Antibody Fv variants against the RQC P-site tRNA stabilizing factor of Oscillospiraceae

The binder covered a largely charged surface of the RQC P-site tRNA stabilizing factor, made up of an acidic helix face, a neighboring strand phenylalanine, and loops bearing both basic and acidic side chains. All structures and outcomes described here were computed, not measured.

Target sequence: MRLDKYLKVSRIIKRRTVANEVCDAGKAVVNGKVARASYDVKVGDVVELNFESRSVKFRVDKVVETIRKEDVSSMYTPL

Starting Fv: VH: QITLKESGPTLVKPTQTLTLTCTVSGFSLTSHYVHWIRQPPGKALEWLGVIFTRGKTYYNAAFMSRLTITKDNSKNQVVLTMNNMDPVDTATYYCARREPGIIKFDYWGQGTLVTVSS VL: DIQMTQSPSSLSASVGDRVTITCKASQDIDNDLAWYQQKPGKAPKLLIYDASNLHTGVPDRFSGSGYGTDFTFTISSLQPEDIATYFCQQFYDPPYTFGQGTKLEIK

Backbone model:
Amino acid sequence: MRLDKYLKVSRIIKRRTVANEVCDAGKAVVNGKVARASYDVKVGDVVELNFESRSVKFRVDKVVETIRKEDVSSMYTPL
Amino acid sequence: QITLKESGPTLVKPTQTLTLTCTVSGFSLTSHYVHWIRQPPGKALEWLGVIFTRGKTYYNAAFMSRLTITKDNSKNQVVLTMNNMDPVDTATYYCARREPGIIKFDYWGQGTLVTVSS
Amino acid sequence: DIQMTQSPSSLSASVGDRVTITCKASQDIDNDLAWYQQKPGKAPKLLIYDASNLHTGVPDRFSGSGYGTDFTFTISSLQPEDIATYFCQQFYDPPYTFGQGTKLEIK
């Protein structure tokens, strides 16, 4: 699954176009390496989103195409 | 200190081309987007367009036929060019920055009033 | 284009009053809405983003709420320095559109 899609499905980022902006700006780091929006997300990946005023870091636990809103927290572990 | 400052002519004649420069400081044009927004006197703000960090642009369809936004990352400058000015284009013109992935215009220039009159 | 309809167009209130301004989007915009304060001759100042998040350095008497199409901006206790025009802006889809504003005056 593409990283921008994963961020949207997991609801870490609400909209796919915004998730694409984050990746395209070089703000997404996967396992210590800057990742493009097209990066193929794997279970166990450590993802960091680096914004000017804050960072978001998590481990990928589940990769699925669709998920209910109440279940999205099962997709990742905050670090 | 983060700043944006618009500069250029304050008076243009109808049919002339407007060129405005937004000079930025305290951040890089490779890390933040710059948008152009205008405000006709006594009216709502109108979004004109954006230049992305990689240099792609996206314009409001109402203006795209006569609007060009360019930048020079090394000079910290974003340039608005608007062809075929008309008195209805009289407005205060602003540049504003946005961080990719963040939904806000957190810093604005002071604005420059451009009057279009015959 | 997404239209932003703001009400009221003008409002007069006393110092200490609770002030409420509403903004309605012509379609669902989730919470992609900002509120700005603009004083005459000045650039807009961001107050609230994502409908409810207070921008850094903004006093906590300012607040926002809403999701979808209906949004509310509130000043809990009006201060003299709050005389300004207030307007909303959707950030959901370009062209990013603005409400026409609410001019706030003090009695």
């Amino acid at each position: 699954m593409r990283l921008d899609k994963y961020l949207k499905v997991s609801r870490i980022i609400k909209r796919r176009t915004v998730a694409n902006e984050v990746c395209d700006a070089g703000k997404a780091v996967v396992n210590g390496k800057v990742a493009r929006a097209s990066y193929d997300v794997k279970v166990g990946d450590v993802v960091e989103l680096n914004f000017e005023s804050r960072s978001v870091k998590f481990r990928v636990d589940k990769v699925v195409e669709t998920i209910r809103k109440e279940d999205v927290s099962s997709m990742y572990t905050p670090l | 200190q983060i700043t944006l400052k618009e500069s250029g002519p304050t008076l243009v004649k109808p049919t002339q081309t407007l060129t405005l420069t937004c000079t930025v400081s305290g951040f890089s044009l490779t890390s933040h987007y710059v948008h152009w927004i205008r405000q006709p006197p006594g009216k709502a703000l109108e979004w004109l367009g954006v230049i992305f960090t990689r240099g792609k642009t996206y314009y409001n369809a109402a203006f795209m036929s006569r609007l060009t936004i360019t930048k020079d990352n090394s000079k910290n400058q974003v340039v608005l060019t608007m062809n075929n000015m008309d008195p209805v284009d009289t407005a205060t013109y602003y540049c504003a920055r946005r961080e990719p992935g963040i939904i806000k215009f957190d810093y604005w220039g002071q604005g420059t009033l451009v009057t279009v009159s015959s | 284009d997404i239209q932003m309809t703001q009400s009221p167009s003008s409002l007069s209130a006393s110092v200490g009053d609770r002030v409420t301004i509403t903004c309605k989007a012509s379609q669902d915009i989730d919470n992609d809405l900002a509120w700005y304060q603009q004083k005459p001759g000045k650039a807009p100042k961001l107050l609230i983003y994502d409908a409810s998040n207070l921008h850094t350095g903004v006093p906590d008497r300012f607040s926002g709420s809403g999701y979808g199409t209906d949004f509310t901006f509130t000043i809990s206790s009006l201060q003299p320095e709050d005389i300004a025009t207030y307007f909303c802006q959707q950030f959901y889809d370009p062209p990013y559109t603005f409400g026409q504003g609410t001019k706030l005056e003090i009695k």

Binder residues carry the prefix H: (heavy chain) or L: (light chain), and target residues carry none. Numbering is sequential along each chain. At the start, CDR-H3 lay against helix residues Glu21 and Ala25, strand residue Phe51, and loop residues Lys27 and Glu52. CDR-H1 and CDR-H2 met the helix at Glu21 and Asp24, while the light chain faced loop residues Lys14 and Arg15. Each step was made from, and compared with, the best design so far, called the parent.

Step 1. Serine was put in place of H:His32, which grazed Glu52, and threonine in place of H:Arg54, which lay against Asp24, formed a salt bridge with it and hydrogen-bonded to its backbone. Together they seemed strongly unfavorable to predicted binding. No reliable pose was obtained. Threonine lacks arginine's reach and charge, a plausible cause, although the mutations were not separated.

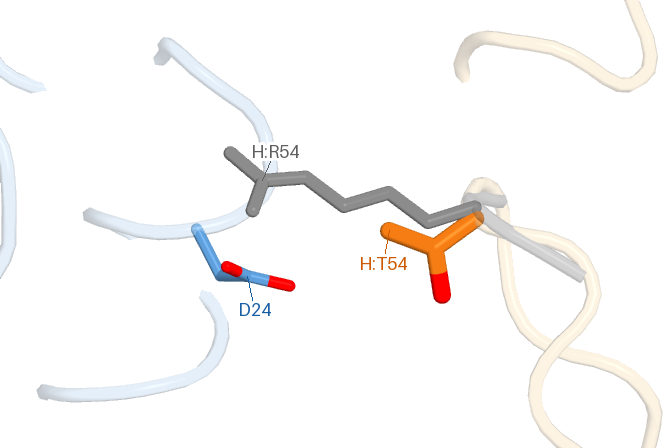
Threonine in place of H:Arg54 near Asp24, overlaid on the parent's pose, with the old side chain gray, the new one orange and the target blue. In every panel, a dashed line is a polar contact in that particular model; the text follows the consensus of the predictions, so the two can differ.

Step 2. Serine was put in place of H:Gly101, whose backbone hydrogen-bonded to Glu21 from CDR-H3. With this mutation, the Fv was predicted to bind far worse. It could not be placed with confidence. The loop may have had no room for a side chain beside the helix, or may have needed glycine's backbone freedom.

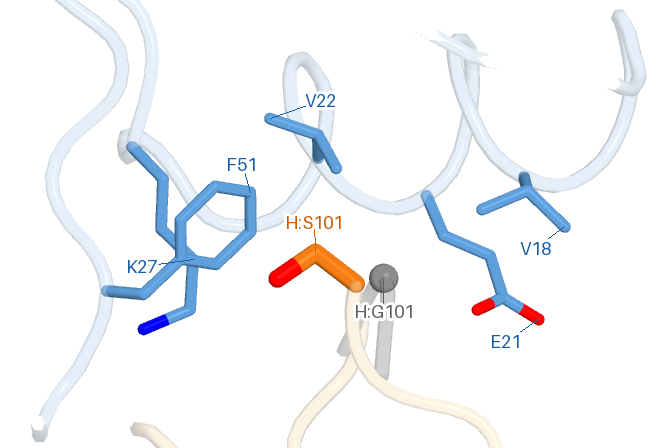
Serine in place of H:Gly101, overlaid on the parent's pose, with Val18, Glu21, Val22, Lys27 and Phe51.

Step 3. Glutamine was put in place of H:Glu99. This CDR-H3 glutamate formed a salt bridge with Lys27, rested against Lys27, Phe51 and Glu52, and hydrogen-bonded to the Glu52 backbone despite their like charges. The prediction was a much weaker binder. Its pose was uncertain. Because glutamine keeps the shape but drops the charge, attraction to Lys27 probably outweighed repulsion from Glu52.

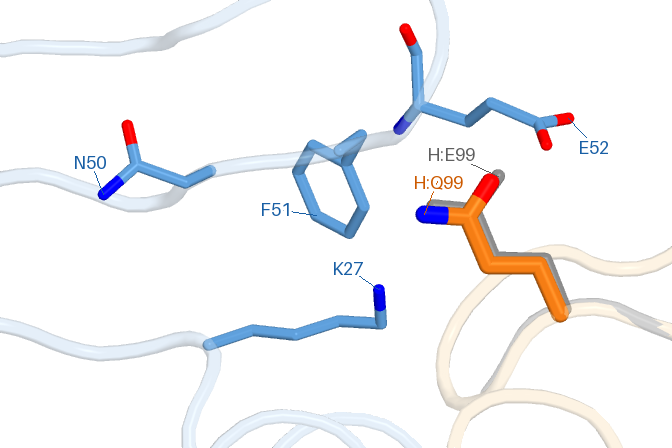
Glutamine in place of H:Glu99, overlaid on the parent's pose, with Lys27, Asn50, Phe51 and Glu52.

Step 4. Lysine was put in place of H:Arg97, the CDR-H3 salt-bridge partner of Glu52. The exchange appeared unfavorable to modelled binding. No dependable complex emerged. Positive charge alone seemed insufficient, perhaps because arginine reaches farther and offers a broader hydrogen-bonding group.

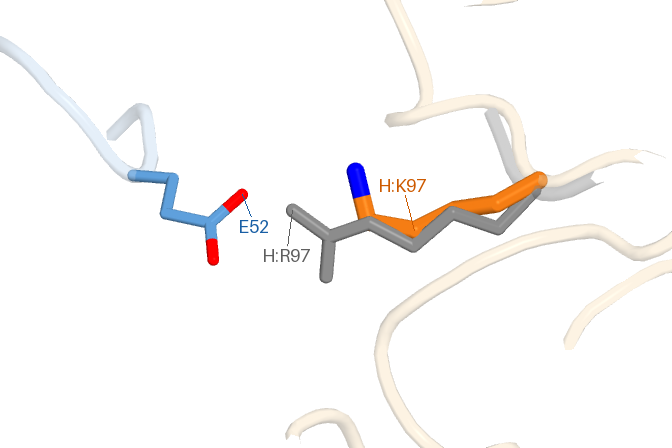
Lysine in place of H:Arg97, with Glu52.

Step 5. Glutamate was put in place of H:Pro100, which sat against Glu21, Ala25 and Lys27, and aspartate in place of L:Phe91, a CDR-L3 residue without consistent target contact. With both present, the Fv was expected to bind worse. Its contacts could not be assigned. An acid near Glu21 may have been repelled, and losing the aromatic ring may have disturbed the binder's own packing.

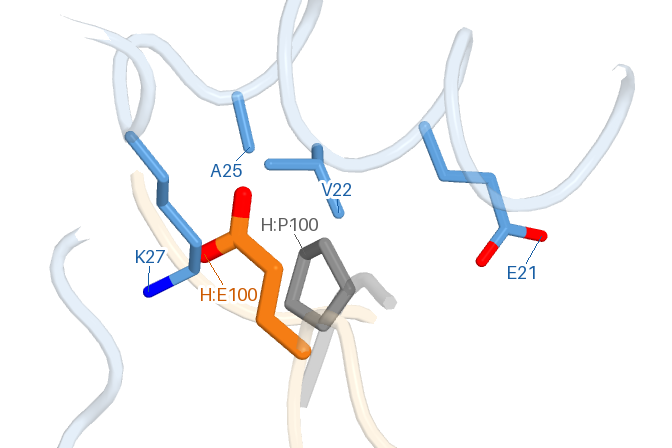
Glutamate in place of H:Pro100, overlaid on the parent's pose, with Glu21, Val22, Ala25 and Lys27.

Step 6. Threonine was put in place of H:Arg98 in CDR-H3, which formed a salt bridge with Glu21, and aspartate in place of L:Asn31 in CDR-L1, which hydrogen-bonded to Lys14. The computed result was a weaker binder. No pose was well supported. Aspartate could in principle suit a lysine, so removal of the arginine was a plausible, though unisolated, cause.

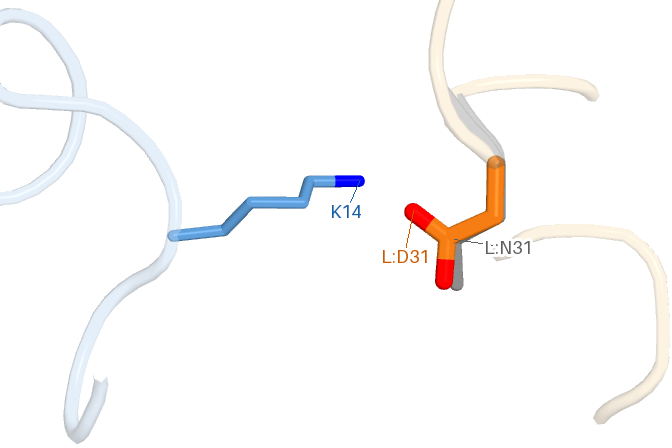
Aspartate in place of L:Asn31, overlaid on the parent's pose, with Lys14.

Step 7. Tyrosine was put in place of H:Glu99, which paired with Lys27 and contacted Phe51 and Glu52. This seemed highly unfavorable to predicted binding. The variant had no trustworthy pose. Like glutamine, tyrosine offered Lys27 no negative charge, and any aromatic contact with Phe51 apparently could not compensate.

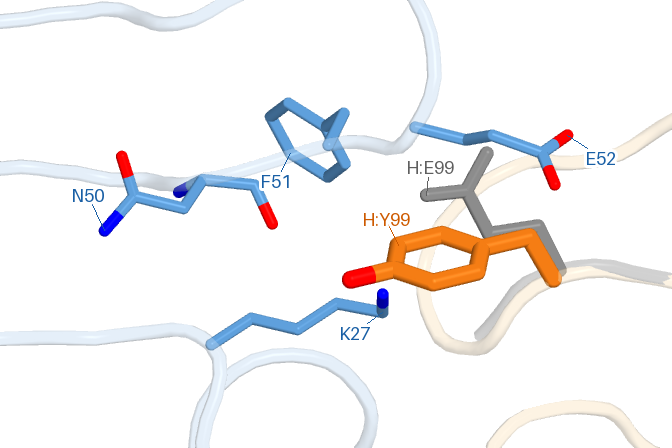
Tyrosine in place of H:Glu99, overlaid on the parent's pose, with Lys27, Asn50, Phe51 and Glu52.

Step 8. Lysine was put in place of H:Arg97 and arginine in place of H:Glu99, replacing the salt-bridge partners of Glu52 and Lys27, respectively. So mutated, the Fv was predicted to bind much more weakly. Its placement was unresolved. The loss exceeded that from the lysine alone, again suggesting that Lys27 needed an acid opposite it.

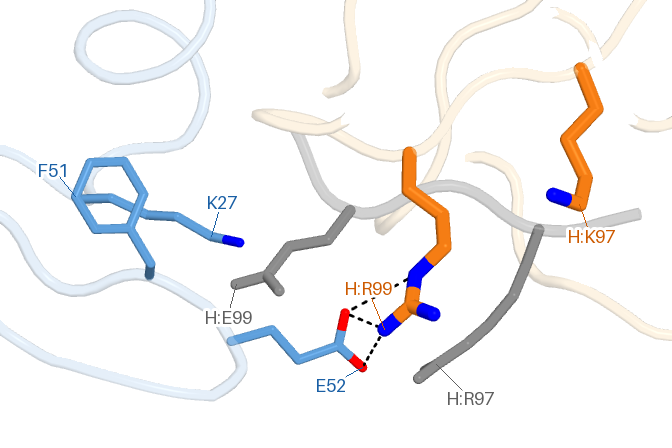
Arginine in place of H:Glu99 and lysine in place of H:Arg97, with Lys27, Phe51 and Glu52.

Step 9. Glutamate alone was put in place of H:Pro100, which rested on Glu21, Ala25 and Lys27. The modelled outcome was a far poorer binder. No convincing pose was found. Proline probably supplied a compact nonpolar contact and a fixed loop shape that a flexible acid could not. The contacts did not explain why the double mutant of step 5 suffered less.

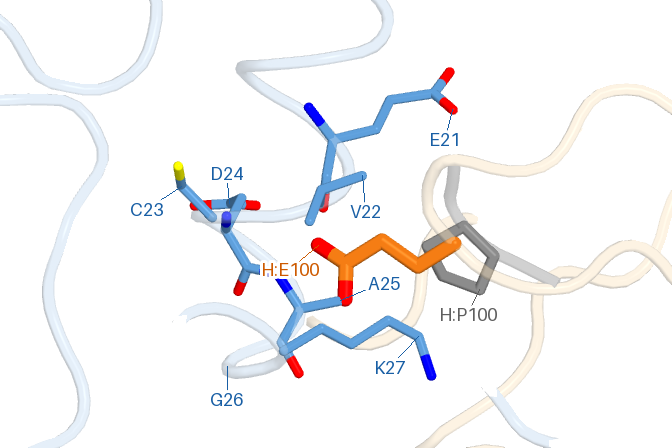
Glutamate in place of H:Pro100, overlaid on the parent's pose, with the stretch from Glu21 to Lys27.

Step 10. Isoleucine was put in place of L:Tyr92 in CDR-L3, which leaned on Arg15 and hydrogen-bonded to it through the binder's backbone. The mutation appeared favorable to predicted binding, and the variant became the parent. L:Ile92 kept the hydrogen bond but not the packing, and the backbone of L:Phe91 gained a hydrogen bond to Arg15. A small loop adjustment may have presented the backbone better to this arginine.

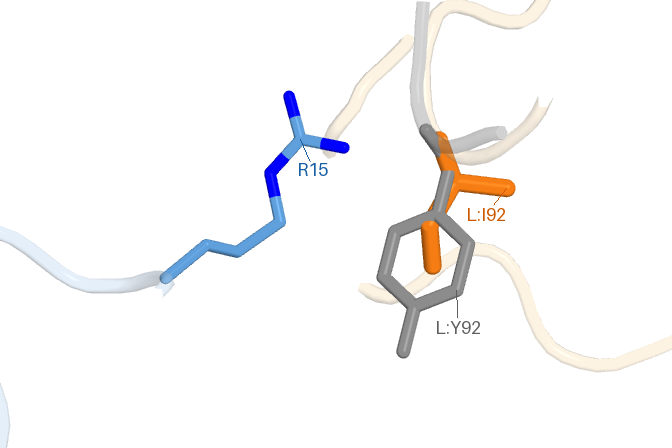
Isoleucine in place of L:Tyr92, with Arg15.

Step 11. Phenylalanine was put in place of H:Tyr33 in CDR-H1, which lay against Glu21, and arginine in place of H:Phe52 in CDR-H2, which had no persistent target contact. With this pair, the Fv was expected to bind better, and both mutations were carried forward. H:Phe33 still lay against Glu21. H:Arg52 hydrogen-bonded to Asn20, contacted Glu21 and formed a salt bridge with Asp24. A long cation facing the acidic helix offered a likely explanation, but neither mutation was tested alone.

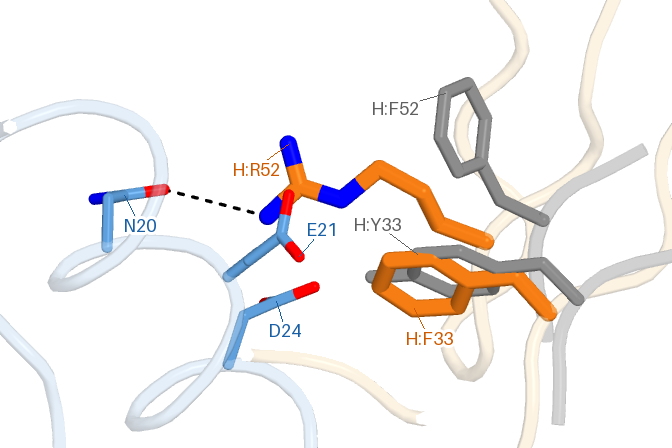
Arginine in place of H:Phe52 and phenylalanine in place of H:Tyr33, with Asn20, Glu21 and Asp24.

Step 12. In CDR-H3, valine was put in place of H:Ile102, which packed against Phe51, and aspartate in place of H:Ile103, which only brushed Arg15 and Val18. The combination seemed unfavorable to computed binding. H:Val102 still reached Phe51, but H:Asp103 made no lasting contact, and H:Gly101 lost its hydrogen bond to Glu21. Either the smaller side chain or the new charge may have shifted the loop.

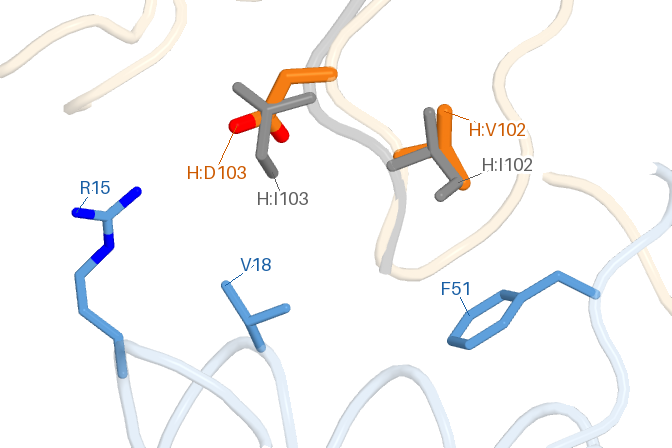
Valine in place of H:Ile102 and aspartate in place of H:Ile103, with Arg15, Val18 and Phe51.

Step 13. Leucine was put in place of H:Ile103, which lightly touched Arg15 and Val18, and tyrosine in place of L:Ile92, which by now packed against Arg15 as well as making its backbone hydrogen bond. The prediction was a better binder, which became the parent. H:Leu103 grazed Lys14 and Arg15, L:Tyr92 made the same contacts as the isoleucine, and the H:Arg52 salt bridge moved from Asp24 to Glu21. Subtle repacking may have helped, but the contacts did not clearly explain the gain or assign it to either mutation.

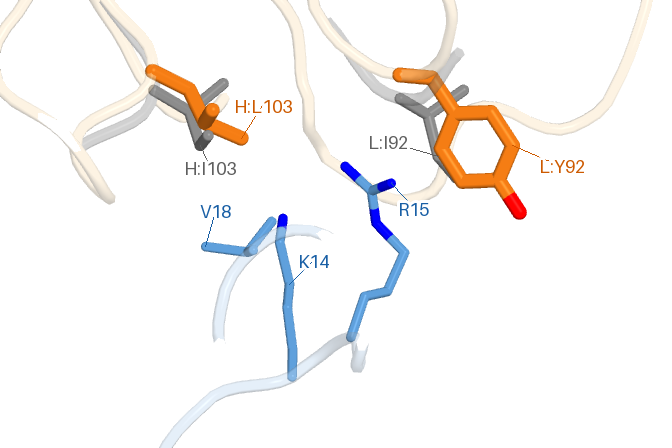
Tyrosine in place of L:Ile92 and leucine in place of H:Ile103, with Lys14, Arg15 and Val18.

Step 14. Asparagine was put in place of H:Gly101, whose backbone bonded to Glu21, and valine in place of L:Asn31, the hydrogen-bond partner of Lys14. These appeared severely unfavorable to modelled binding. The complex had no reliable geometry. As with serine in step 2, replacing the glycine may have crowded or strained the loop, while valine's side chain could not hydrogen-bond to Lys14.

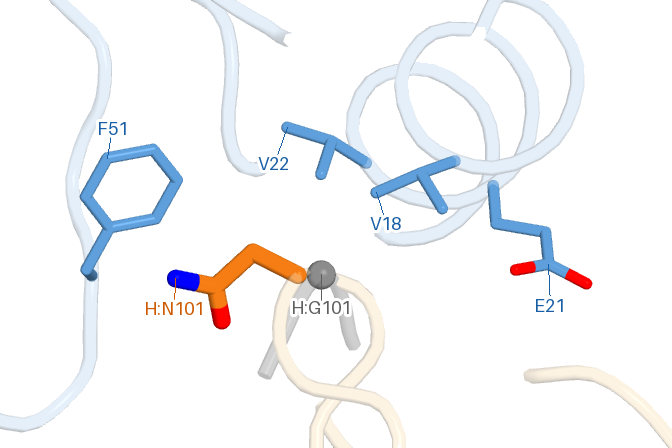
Asparagine in place of H:Gly101, with Val18, Glu21, Val22 and Phe51.

Step 15. Aspartate was put in place of L:Asn31, which hydrogen-bonded to Lys14, and tryptophan in place of L:Asp32, which formed salt bridges with Lys14 and Arg15. With these mutations, the Fv was predicted to bind worse. L:Asp31 made no stable contact, and L:Trp32 lay against Arg15 and Val18. L:Asp93 regained a salt bridge to Arg15 seen at the start, while H:Arg54 lost its hydrogen bond to the Asp24 backbone. The new packing apparently did not repay the lost polar contacts.

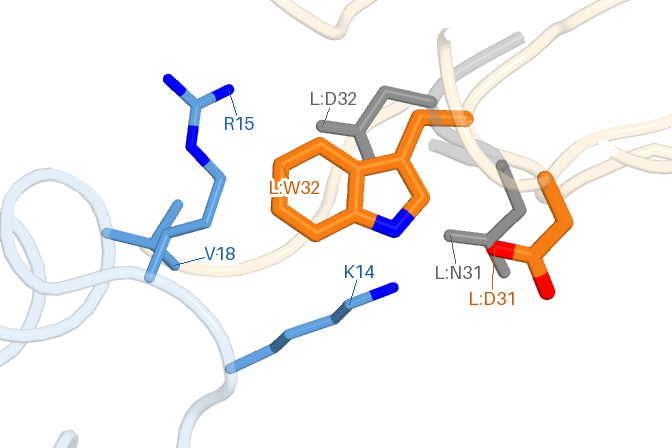
Tryptophan in place of L:Asp32 and aspartate in place of L:Asn31, with Lys14, Arg15 and Val18.

Step 16. Glutamate was put in place of H:Arg54, and histidine in place of H:Arg97. The former arginine touched Asp24 and bonded to its backbone, close to the like-charged Arg36, and the latter paired with Glu52. The computed outcome was a much worse binder. H:Glu54 scarcely reached Asp24, and H:His97 held no regular contact. L:Asp32 lost its salt bridge to Arg15, and H:Asp106 no longer lay near Glu52. Removing both arginines from acidic partners probably outweighed any relief of like-charge repulsion.

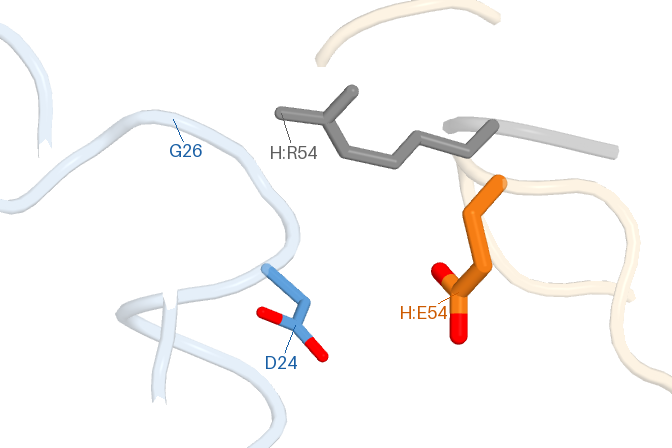
Glutamate in place of H:Arg54, with Asp24 and Gly26.

The variant from step 13 ranked highest and was predicted to bind far better than the start, with a confidently modelled interface. It differed from the start by H:Phe33, H:Arg52 and H:Leu103, the light chain having returned to its initial sequence.

Final Fv: VH: QITLKESGPTLVKPTQTLTLTCTVSGFSLTSHFVHWIRQPPGKALEWLGVIRTRGKTYYNAAFMSRLTITKDNSKNQVVLTMNNMDPVDTATYYCARREPGILKFDYWGQGTLVTVSS VL: DIQMTQSPSSLSASVGDRVTITCKASQDIDNDLAWYQQKPGKAPKLLIYDASNLHTGVPDRFSGSGYGTDFTFTISSLQPEDIATYFCQQFYDPPYTFGQGTKLEIK

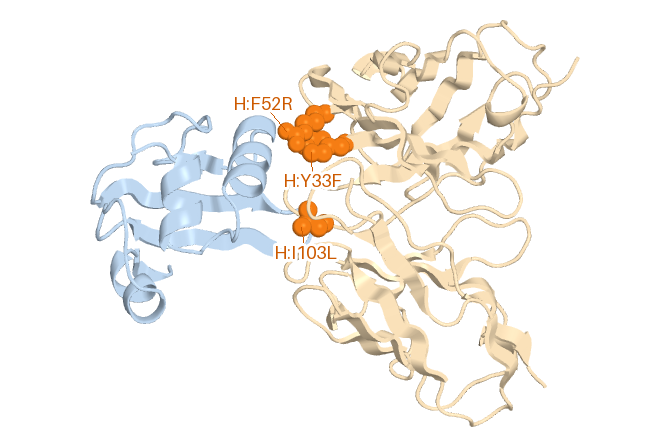
The whole final complex, with the target pale blue, the binder pale orange and the side chains that differ from the start as orange spheres.

Overall, the predictions favored a binder that matched this surface charge by charge. Arginines at H:52, H:54 and H:98 faced Glu21 and Asp24 on the helix, with an aromatic ring at H:33 alongside, and arginine was preferred to lysine at H:97 opposite Glu52. Glutamate at H:99 paired with Lys27, and no replacement tried there was tolerated. Proline at H:100 and glycine at H:101 suited the close approach to the helix, and the best design had aliphatic residues at H:102, against Phe51, and at H:103. Lys14 and Arg15 were met by L:Asn31, L:Asp32 and the backbone of L:92, where either tyrosine or isoleucine served. The predictions argued against neutralizing or reversing the paired charges, placing an acid at H:100, or adding a side chain at H:101.